# Editing a minibinder against protein-S-isoprenylcysteine methyltransferase

Our target is protein-S-isoprenylcysteine methyltransferase from Pseudomonadota.

Target sequence: MRFLETRIPAPFVAIAIAAGMWLLPRAQALPDAIDVLRLATIDLSMNLSAVVALAAFAGFWKARTTINPLKPDRASVLVTHGIYRFTRNPMYLSLLLLLVAYASELGSWVAFAGPAVYVVYITRFQIVPEERILASKFGDEFAQYKRRVRRWI

Starting binder: MSEEERIKKIIKILLDNAIFLYKLFKKYYKLAKEKGYSYEDVFIDLLYEIHIYTKKRFLKYLQ

Predicted complex (target, then binder):
Amino acid sequence: MRFLETRIPAPFVAIAIAAGMWLLPRAQALPDAIDVLRLATIDLSMNLSAVVALAAFAGFWKARTTINPLKPDRASVLVTHGIYRFTRNPMYLSLLLLLVAYASELGSWVAFAGPAVYVVYITRFQIVPEERILASKFGDEFAQYKRRVRRWI
Amino acid sequence: MSEEERIKKIIKILLDNAIFLYKLFKKYYKLAKEKGYSYEDVFIDLLYEIHIYTKKRFLKYLQ
């Protein structure tokens, strides 16, 4: 399945999975305690997604502005500080958190298959290929980073 | 709770978070433009604002 590697941008993958989740059953009546937890989970997941996305963008922007603009290469500098101390893939994590919020809104356990499919797909077709490129470009530096920081969290 | 109440609560959450995110982006853009960009300074301020907002939201749901 290598022909799918890095072909589809992650936001479109997330949208496609969300569209499929629209077809899943929605919980109609939940005990009050579980409904409070559902609402809190929706809100927390969205806010964490925003924080993670902003932190990742700020770190990526700083790294790009210190690189030669005449020969830009998104892998020219290995970013390992800020939010990247907690996850190697904060942009993909922010999209995952949005899908978790949607699954929580649906309120059924089967809805969490959506986020699970997203993790599997992005890991296989986006993260693994990117790790191969980073390993070839940064060698031991990337190997050291991989030992310190998990792929997701 | 009724389906109507469920939809109203979700719409309110979406609107509240959209307003919060708009204000957060606006502050980030202003800091970058006026004071020059400092990754650590902006990041710390944004984390503090997210912490305060999240705490208020959670306490509201307990009521």
């Amino acid at each position: 399945m290598r022909f799918l590697e890095t072909r589809i941008p992650a936001p479109f993958v997330a949208i496609a999975i969300a569209a499929g989740m629209w077809l899943l059953p929605r919980a109609q009546a939940l005990p009050d305690a579980i409904d409070v937890l559902r609402l809190a989970t929706i809100d927390l997941s969205m806010n964490l997604s925003a924080v993670v996305a902003l932190a990742a963008f700020a770190g990526f922007w700083k790294a790009r502005t210190t690189i030669n603009p005449l020969k830009p290469d998104r892998a020219s500098v290995l970013v390992t500080h800020g939010i990247y101390r907690f996850t190697r893939n904060p942009m993909y994590l922010s999209l995952l958190l949005l899908l978790v919020a949607y699954a929580s809104e649906l309120g059924s356990w089967v809805a969490f298959a959506g986020p699970a499919v997203y993790v599997v797909y992005i890991t296989r077709f986006q993260i693994v290929p990117e790790e191969r490129i980073l390993a070839s470009k940064f060698g031991d530096e990337f190997a050291q980073y991989k030992r310190r920081v998990r792929r997701w969290i | 709770m009724s389906e109507e109440e469920r939809i109203k609560k979700i719409i309110k959450i979406l609107l509240d978070n959209a307003i919060f995110l708009y204000k957060l982006f606006k502050k980030y853009y202003k800091l970058a433009k006026e004071k020059g960009y400092s990754y650590e300074d902006v990041f710390i301020d944004l984390l503090y604002e997210i912490h305060i907002y999240t705490k208020k939201r959670f306490l509201k749901y307990l009521q």

Every structure and outcome here is a computer's prediction, not something measured at the bench.

## The middle of the interface

We begin with binder Leu46 to Gly, in the second helix, where the leucine grazes target Leu54. The binder bearing this edit is predicted to underperform the running best, our starting design. No reliable pose emerges. Glycine removes the side chain and loosens the backbone, which probably unsettles the helix.

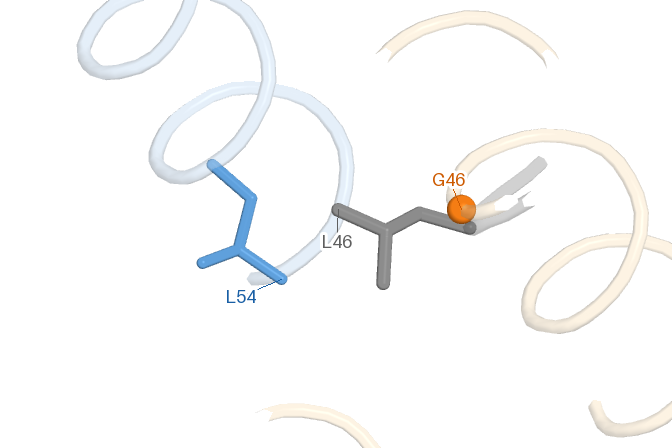
Binder Leu46 to Gly near target Leu54, with the old side chain gray, the new one orange and target residues blue. The close-ups each come from a single predicted structure, whose polar contacts are dashed; the text counts only contacts that most of the models share.

Our next mutant pairs two first-helix edits, Ile13 to Met and Ala32 to Leu. Ile13 rests on target Leu39, while Ala32 has no lasting contact. This variant's predicted grip is tighter than before, so we keep both. Met13 reaches target Leu39, Ile42 and Asp43, whereas Leu32 makes no steady contact. Methionine's longer reach may help, but we cannot separate the two edits.

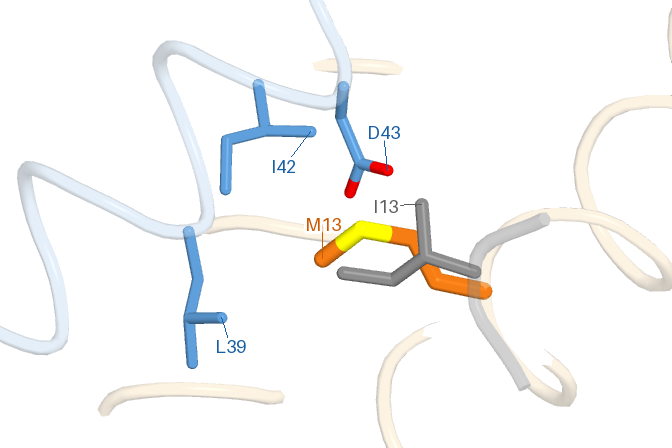
Binder Ile13 to Met with target Leu39, Ile42 and Asp43.

Now take Arg57 to Asn, in the second helix, where arginine forms a salt bridge with target Asp43. Put simply, the edit is expected to make this binder stick far less tightly, and its placement becomes uncertain. Asparagine is short and neutral, so it presumably cannot replace that charge pairing.

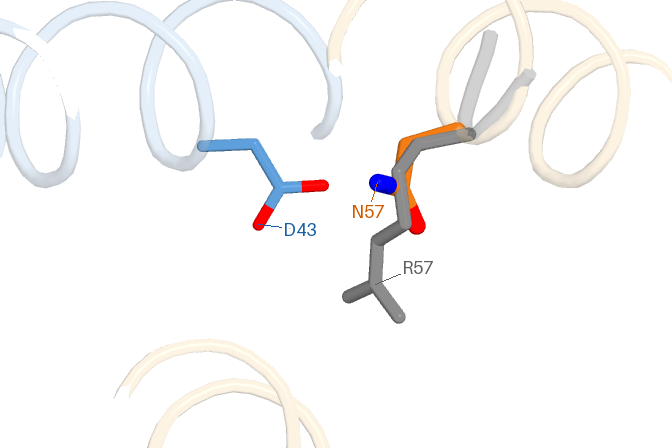
Binder Arg57 to Asn near target Asp43, with the mutant laid onto the earlier pose.

Next comes Leu46 to Met, with the leucine now lying against target Val51. Swapped into the running best, the change boosts predicted binding, and it stays. Methionine touches the same valine, so the contacts alone do not explain the gain. Recalling glycine, we might infer that this spot suits a substantial, flexible, nonpolar side chain.

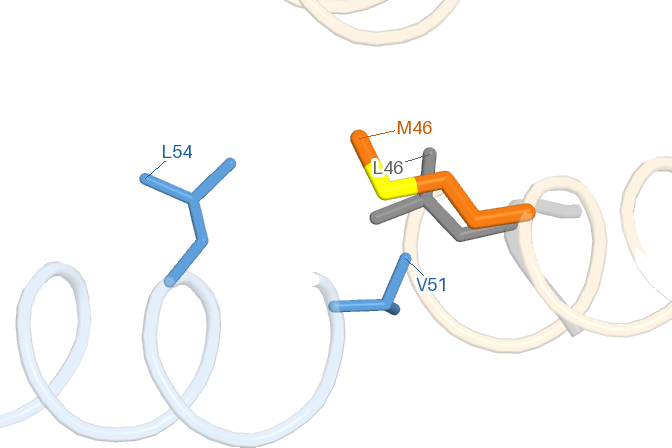
Binder Leu46 to Met with target Val51 and Leu54.

## The two ends of the interface

Consider Tyr39 to Glu, early in the second helix, where the ring leans on target Ala58. The binder bearing glutamate outperforms the running best in the prediction, and we carry it forward. Glu39 forms a salt bridge with target Lys62 and a hydrogen bond with target His81. An acid likely complements these neighbors better than a ring does.

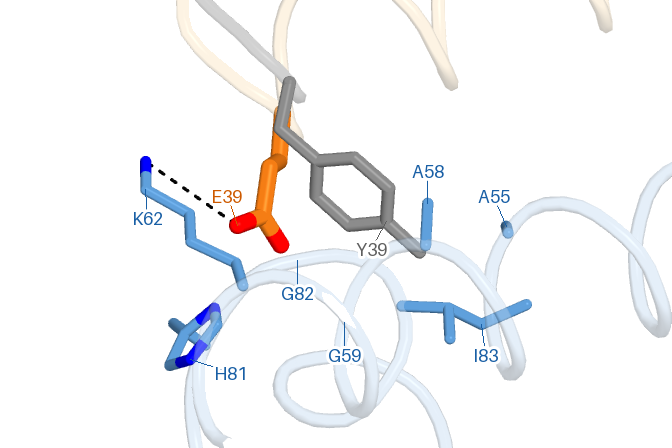
Binder Tyr39 to Glu among target residues including Ala58, Lys62 and His81.

One turn along, we have Val42 to Ala, at a position with no stable target contact. This variant's modelled grip is tighter, making it the running best. Alanine makes no steady contact either, but binder Tyr28 now meets target Leu54. Perhaps the smaller, helix-friendly residue lets the binder's helices settle differently.

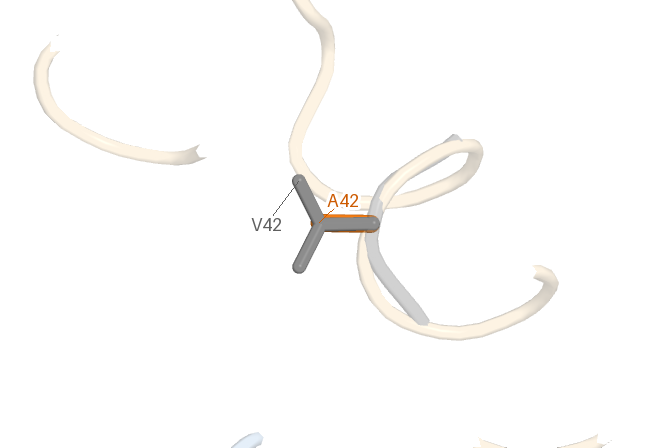
Binder Val42 to Ala, with no target residue close enough to draw.

At the start of the first helix, the edit is Glu3 to Lys, and the glutamate pairs with target Arg26. The mutant is expected to stick just as before, and we leave it aside. Lysine finds no regular partner, which suggests that this peripheral salt bridge contributes little.

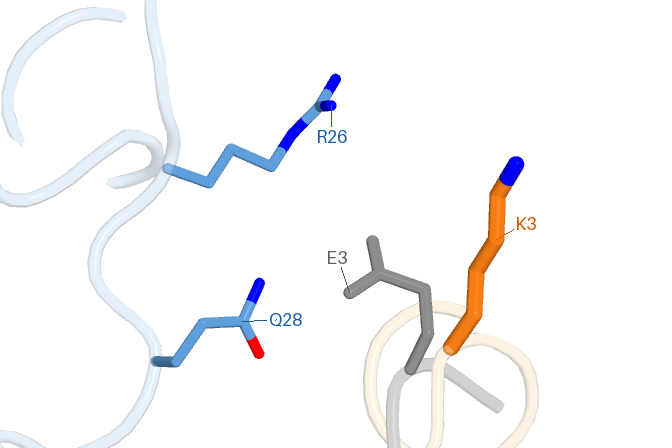
Binder Glu3 to Lys near target Arg26 and Gln28.

Near the binder's tail comes Leu62 to Ala, where leucine sits against target Val36. Swapped into the running best, this change strengthens computed binding, and we adopt it. Alanine only brushes the valine. Less bulk here may let the end of the helix seat more comfortably.

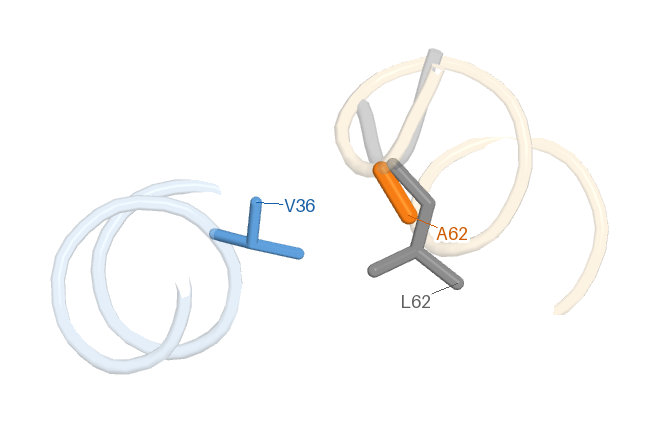
Binder Leu62 to Ala beside target Val36.

## Nonpolar patches and their borders

Now try Phe25 to Met, in the first helix, where the ring covers target Ala50, Val51 and Leu54. The binder bearing methionine is predicted to perform like the running best, so phenylalanine stays. Met25 retains only Leu54, while binder Leu24 and Tyr28 pick up target Val51 and Ala55, respectively. Those contacts might compensate, though that is uncertain.

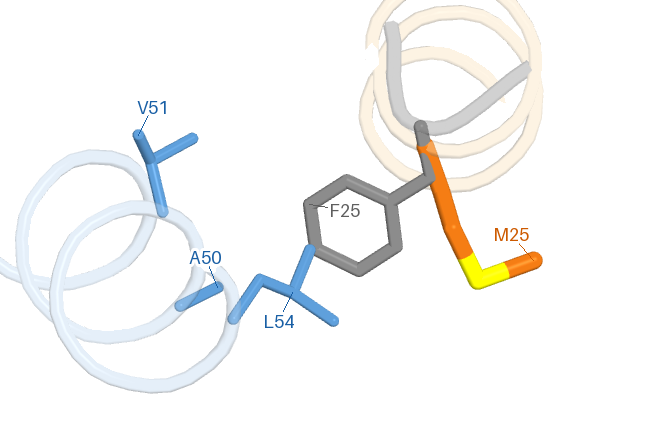
Binder Phe25 to Met with target Ala50, Val51 and Leu54.

We return to the tail for Ala62 to Tyr, replacing the alanine that skims target Val36. This variant's predicted grip is far looser than before. Tyrosine does lie against the valine, but binder Tyr61 loses its contacts with target Ala40 and Asp43, including the hydrogen bond to that aspartate. Bulk at position 62 apparently disturbs a more valuable neighbor, consistent with alanine beating leucine.

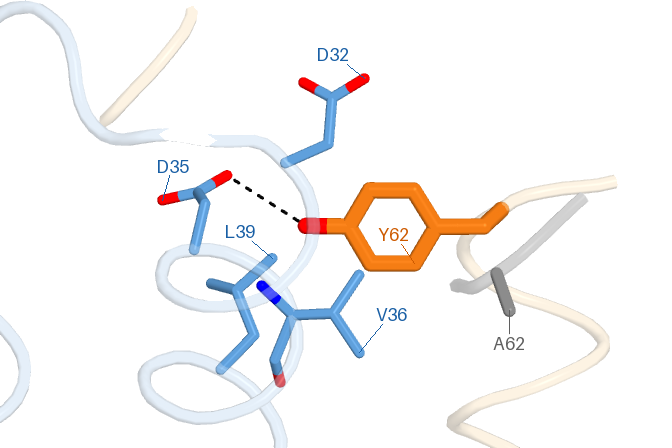
Binder Ala62 to Tyr near target Asp32, Asp35, Val36 and Leu39, with the old binder laid onto the new pose.

The next mutant combines Leu24 to Gln and Glu40 to Asp. Leu24, in the first helix, lightly touches target Val51. Glu40, in the second, lies against target Gly82, Arg85 and Phe86, with a hydrogen bond to the glycine's backbone and a salt bridge to the arginine.

Put simply, the pair is expected to make this binder stick much less tightly. Gln24 has no steady partner, and Asp40 keeps both polar links but loses its snug fit against Gly82 and Phe86. Binder Phe20, Phe25 and Phe43 also each lose a contact. The added polarity, the shorter acid or both could be responsible.

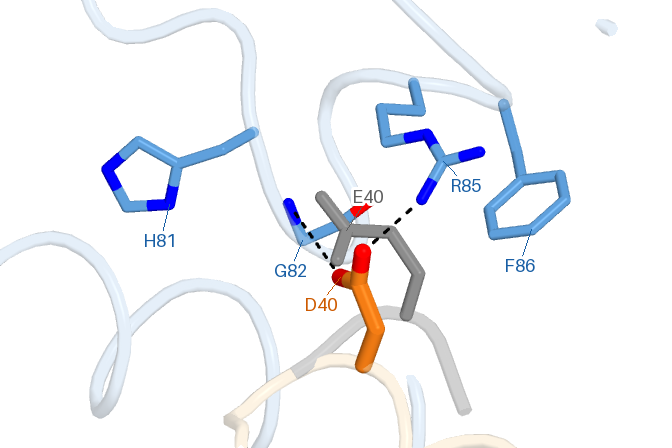
Binder Glu40 to Asp with target His81, Gly82, Arg85 and Phe86.

## Along the two helices

In the first helix we try Ile10 to Leu, where isoleucine rests against target Glu105. Swapped into the running best, the change leaves predicted binding about the same, and we keep isoleucine. Leucine makes the same contact, so the exact branching seems unimportant.

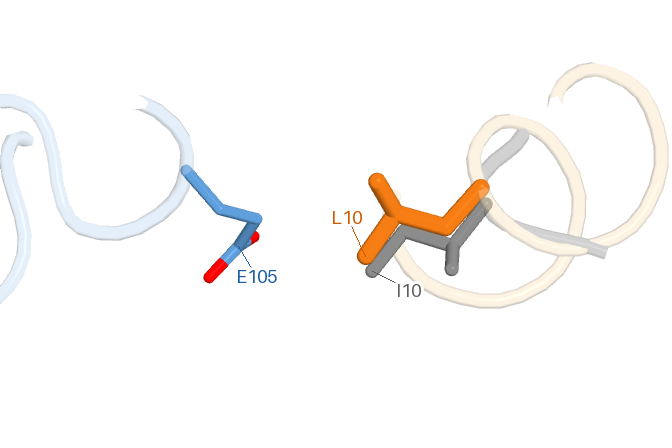
Binder Ile10 to Leu beside target Glu105.

Further along is Phe20 to Leu, where the ring lies on target Asn47. The binder bearing leucine is predicted to fall far short of the running best. Leu20 hardly reaches the asparagine, while binder Phe25 loses target Val51 and binder Tyr61 fits less closely against target Asp43. The broad ring may both cover Asn47 and help position the binder.

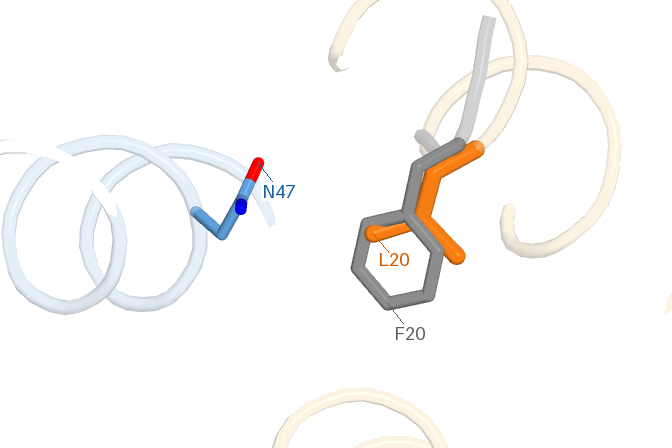
Binder Phe20 to Leu beside target Asn47.

Across on the second helix, take Ile50 to Val, where isoleucine touches target Asn47, Leu48 and Val51. This variant's computed grip is about as tight as before, so isoleucine remains. Valine loses Val51 but holds the other two, which apparently is enough.

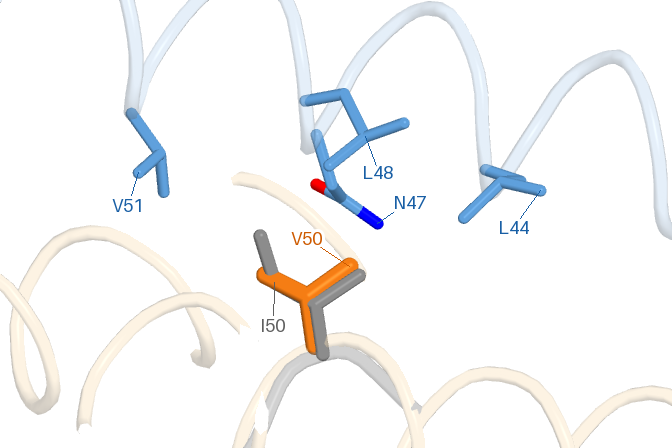
Binder Ile50 to Val with target Leu44, Asn47, Leu48 and Val51.

Now we make Phe25 to Trp, again replacing the ring over target Ala50, Val51 and Leu54. The edit is expected to make this binder stick less tightly, and we pass it over. Tryptophan keeps only Leu54. Methionine did likewise without a penalty, so the larger, rigid ring may be harder to accommodate.

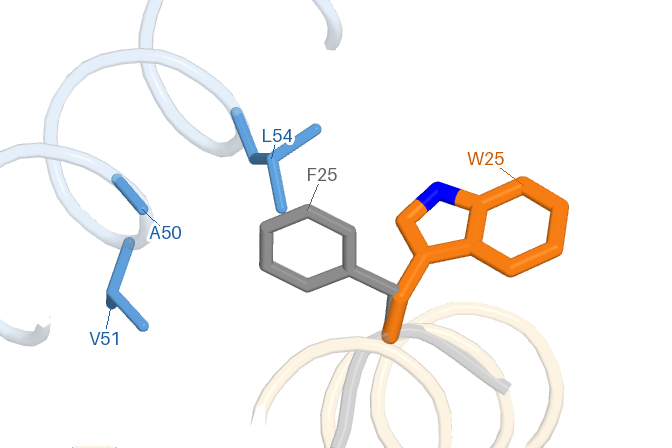
Binder Phe25 to Trp with target Ala50, Val51 and Leu54.

Here is Glu3 to Lys together with Phe25 to Leu, altering the partner of target Arg26 and the ring on that same nonpolar patch. Swapped into the running best, the pair impairs predicted binding. Lys3 has no steady contact, and Leu25 holds only target Leu54. Lysine alone made little difference in an earlier design, so leucine is the likelier cause. Yet its neighbors gain the same contacts they did with methionine, so contacts do not explain the difference.

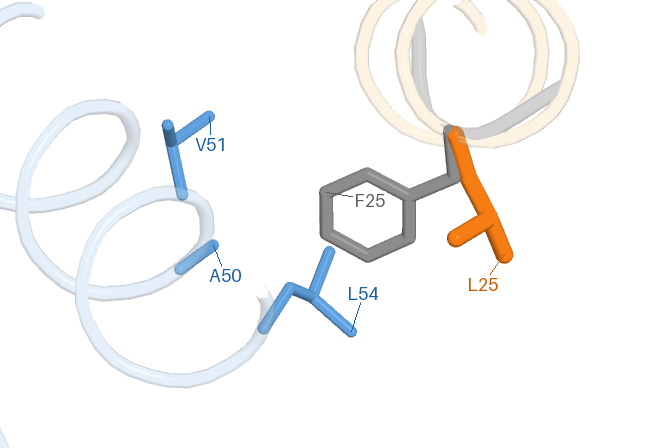
Binder Phe25 to Leu with target Ala50, Val51 and Leu54.

## The interface as a whole

Our best design carries Ile13 to Met, Ala32 to Leu, Tyr39 to Glu, Val42 to Ala, Leu46 to Met and Leu62 to Ala. It is predicted to bind far better than the starting design, with a confidently modelled interface.

Final binder: MSEEERIKKIIKMLLDNAIFLYKLFKKYYKLLKEKGYSEEDAFIDMLYEIHIYTKKRFLKYAQ

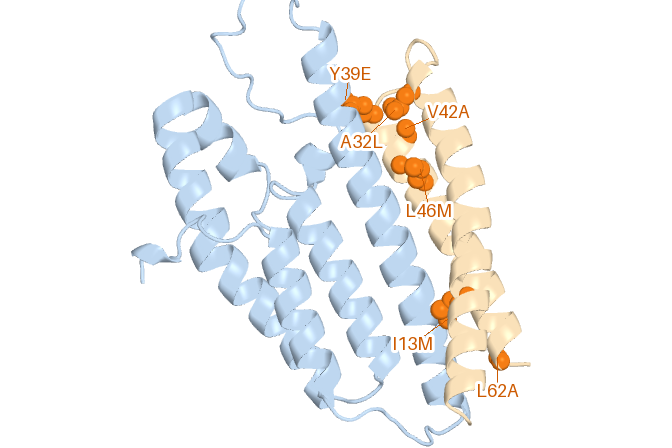
The final complex, with the target pale blue, the binder pale orange and side chains that differ from the start as orange spheres.

So what does this target want? The predictions favor nonpolar side chains along its helical face: binder Phe20 over target Asn47, Phe25 over target Ala50, Val51 and Leu54, and Met46 against target Val51. Binder Met13 and the unedited Phe43 and Phe58 extend that coverage, though none is tested alone. Binder positions 10 and 50 tolerate similar nonpolar residues.

The predictions also favor well-placed polar partners. Target Asp43 takes a salt bridge from binder Arg57 and hydrogen bonds from binder Asn17 and Tyr61. Binder Glu40 pairs with target Arg85, and binder Glu39 bonds to target His81, although its bridge to target Lys62 is absent from the final model.

Binder positions 42 and 62 do best with a small alanine. The predictions argue against glycine at 46, asparagine at 57, leucine at 20, tryptophan and probably leucine at 25, glutamine at 24 combined with aspartate at 40, and a bulky ring at 62.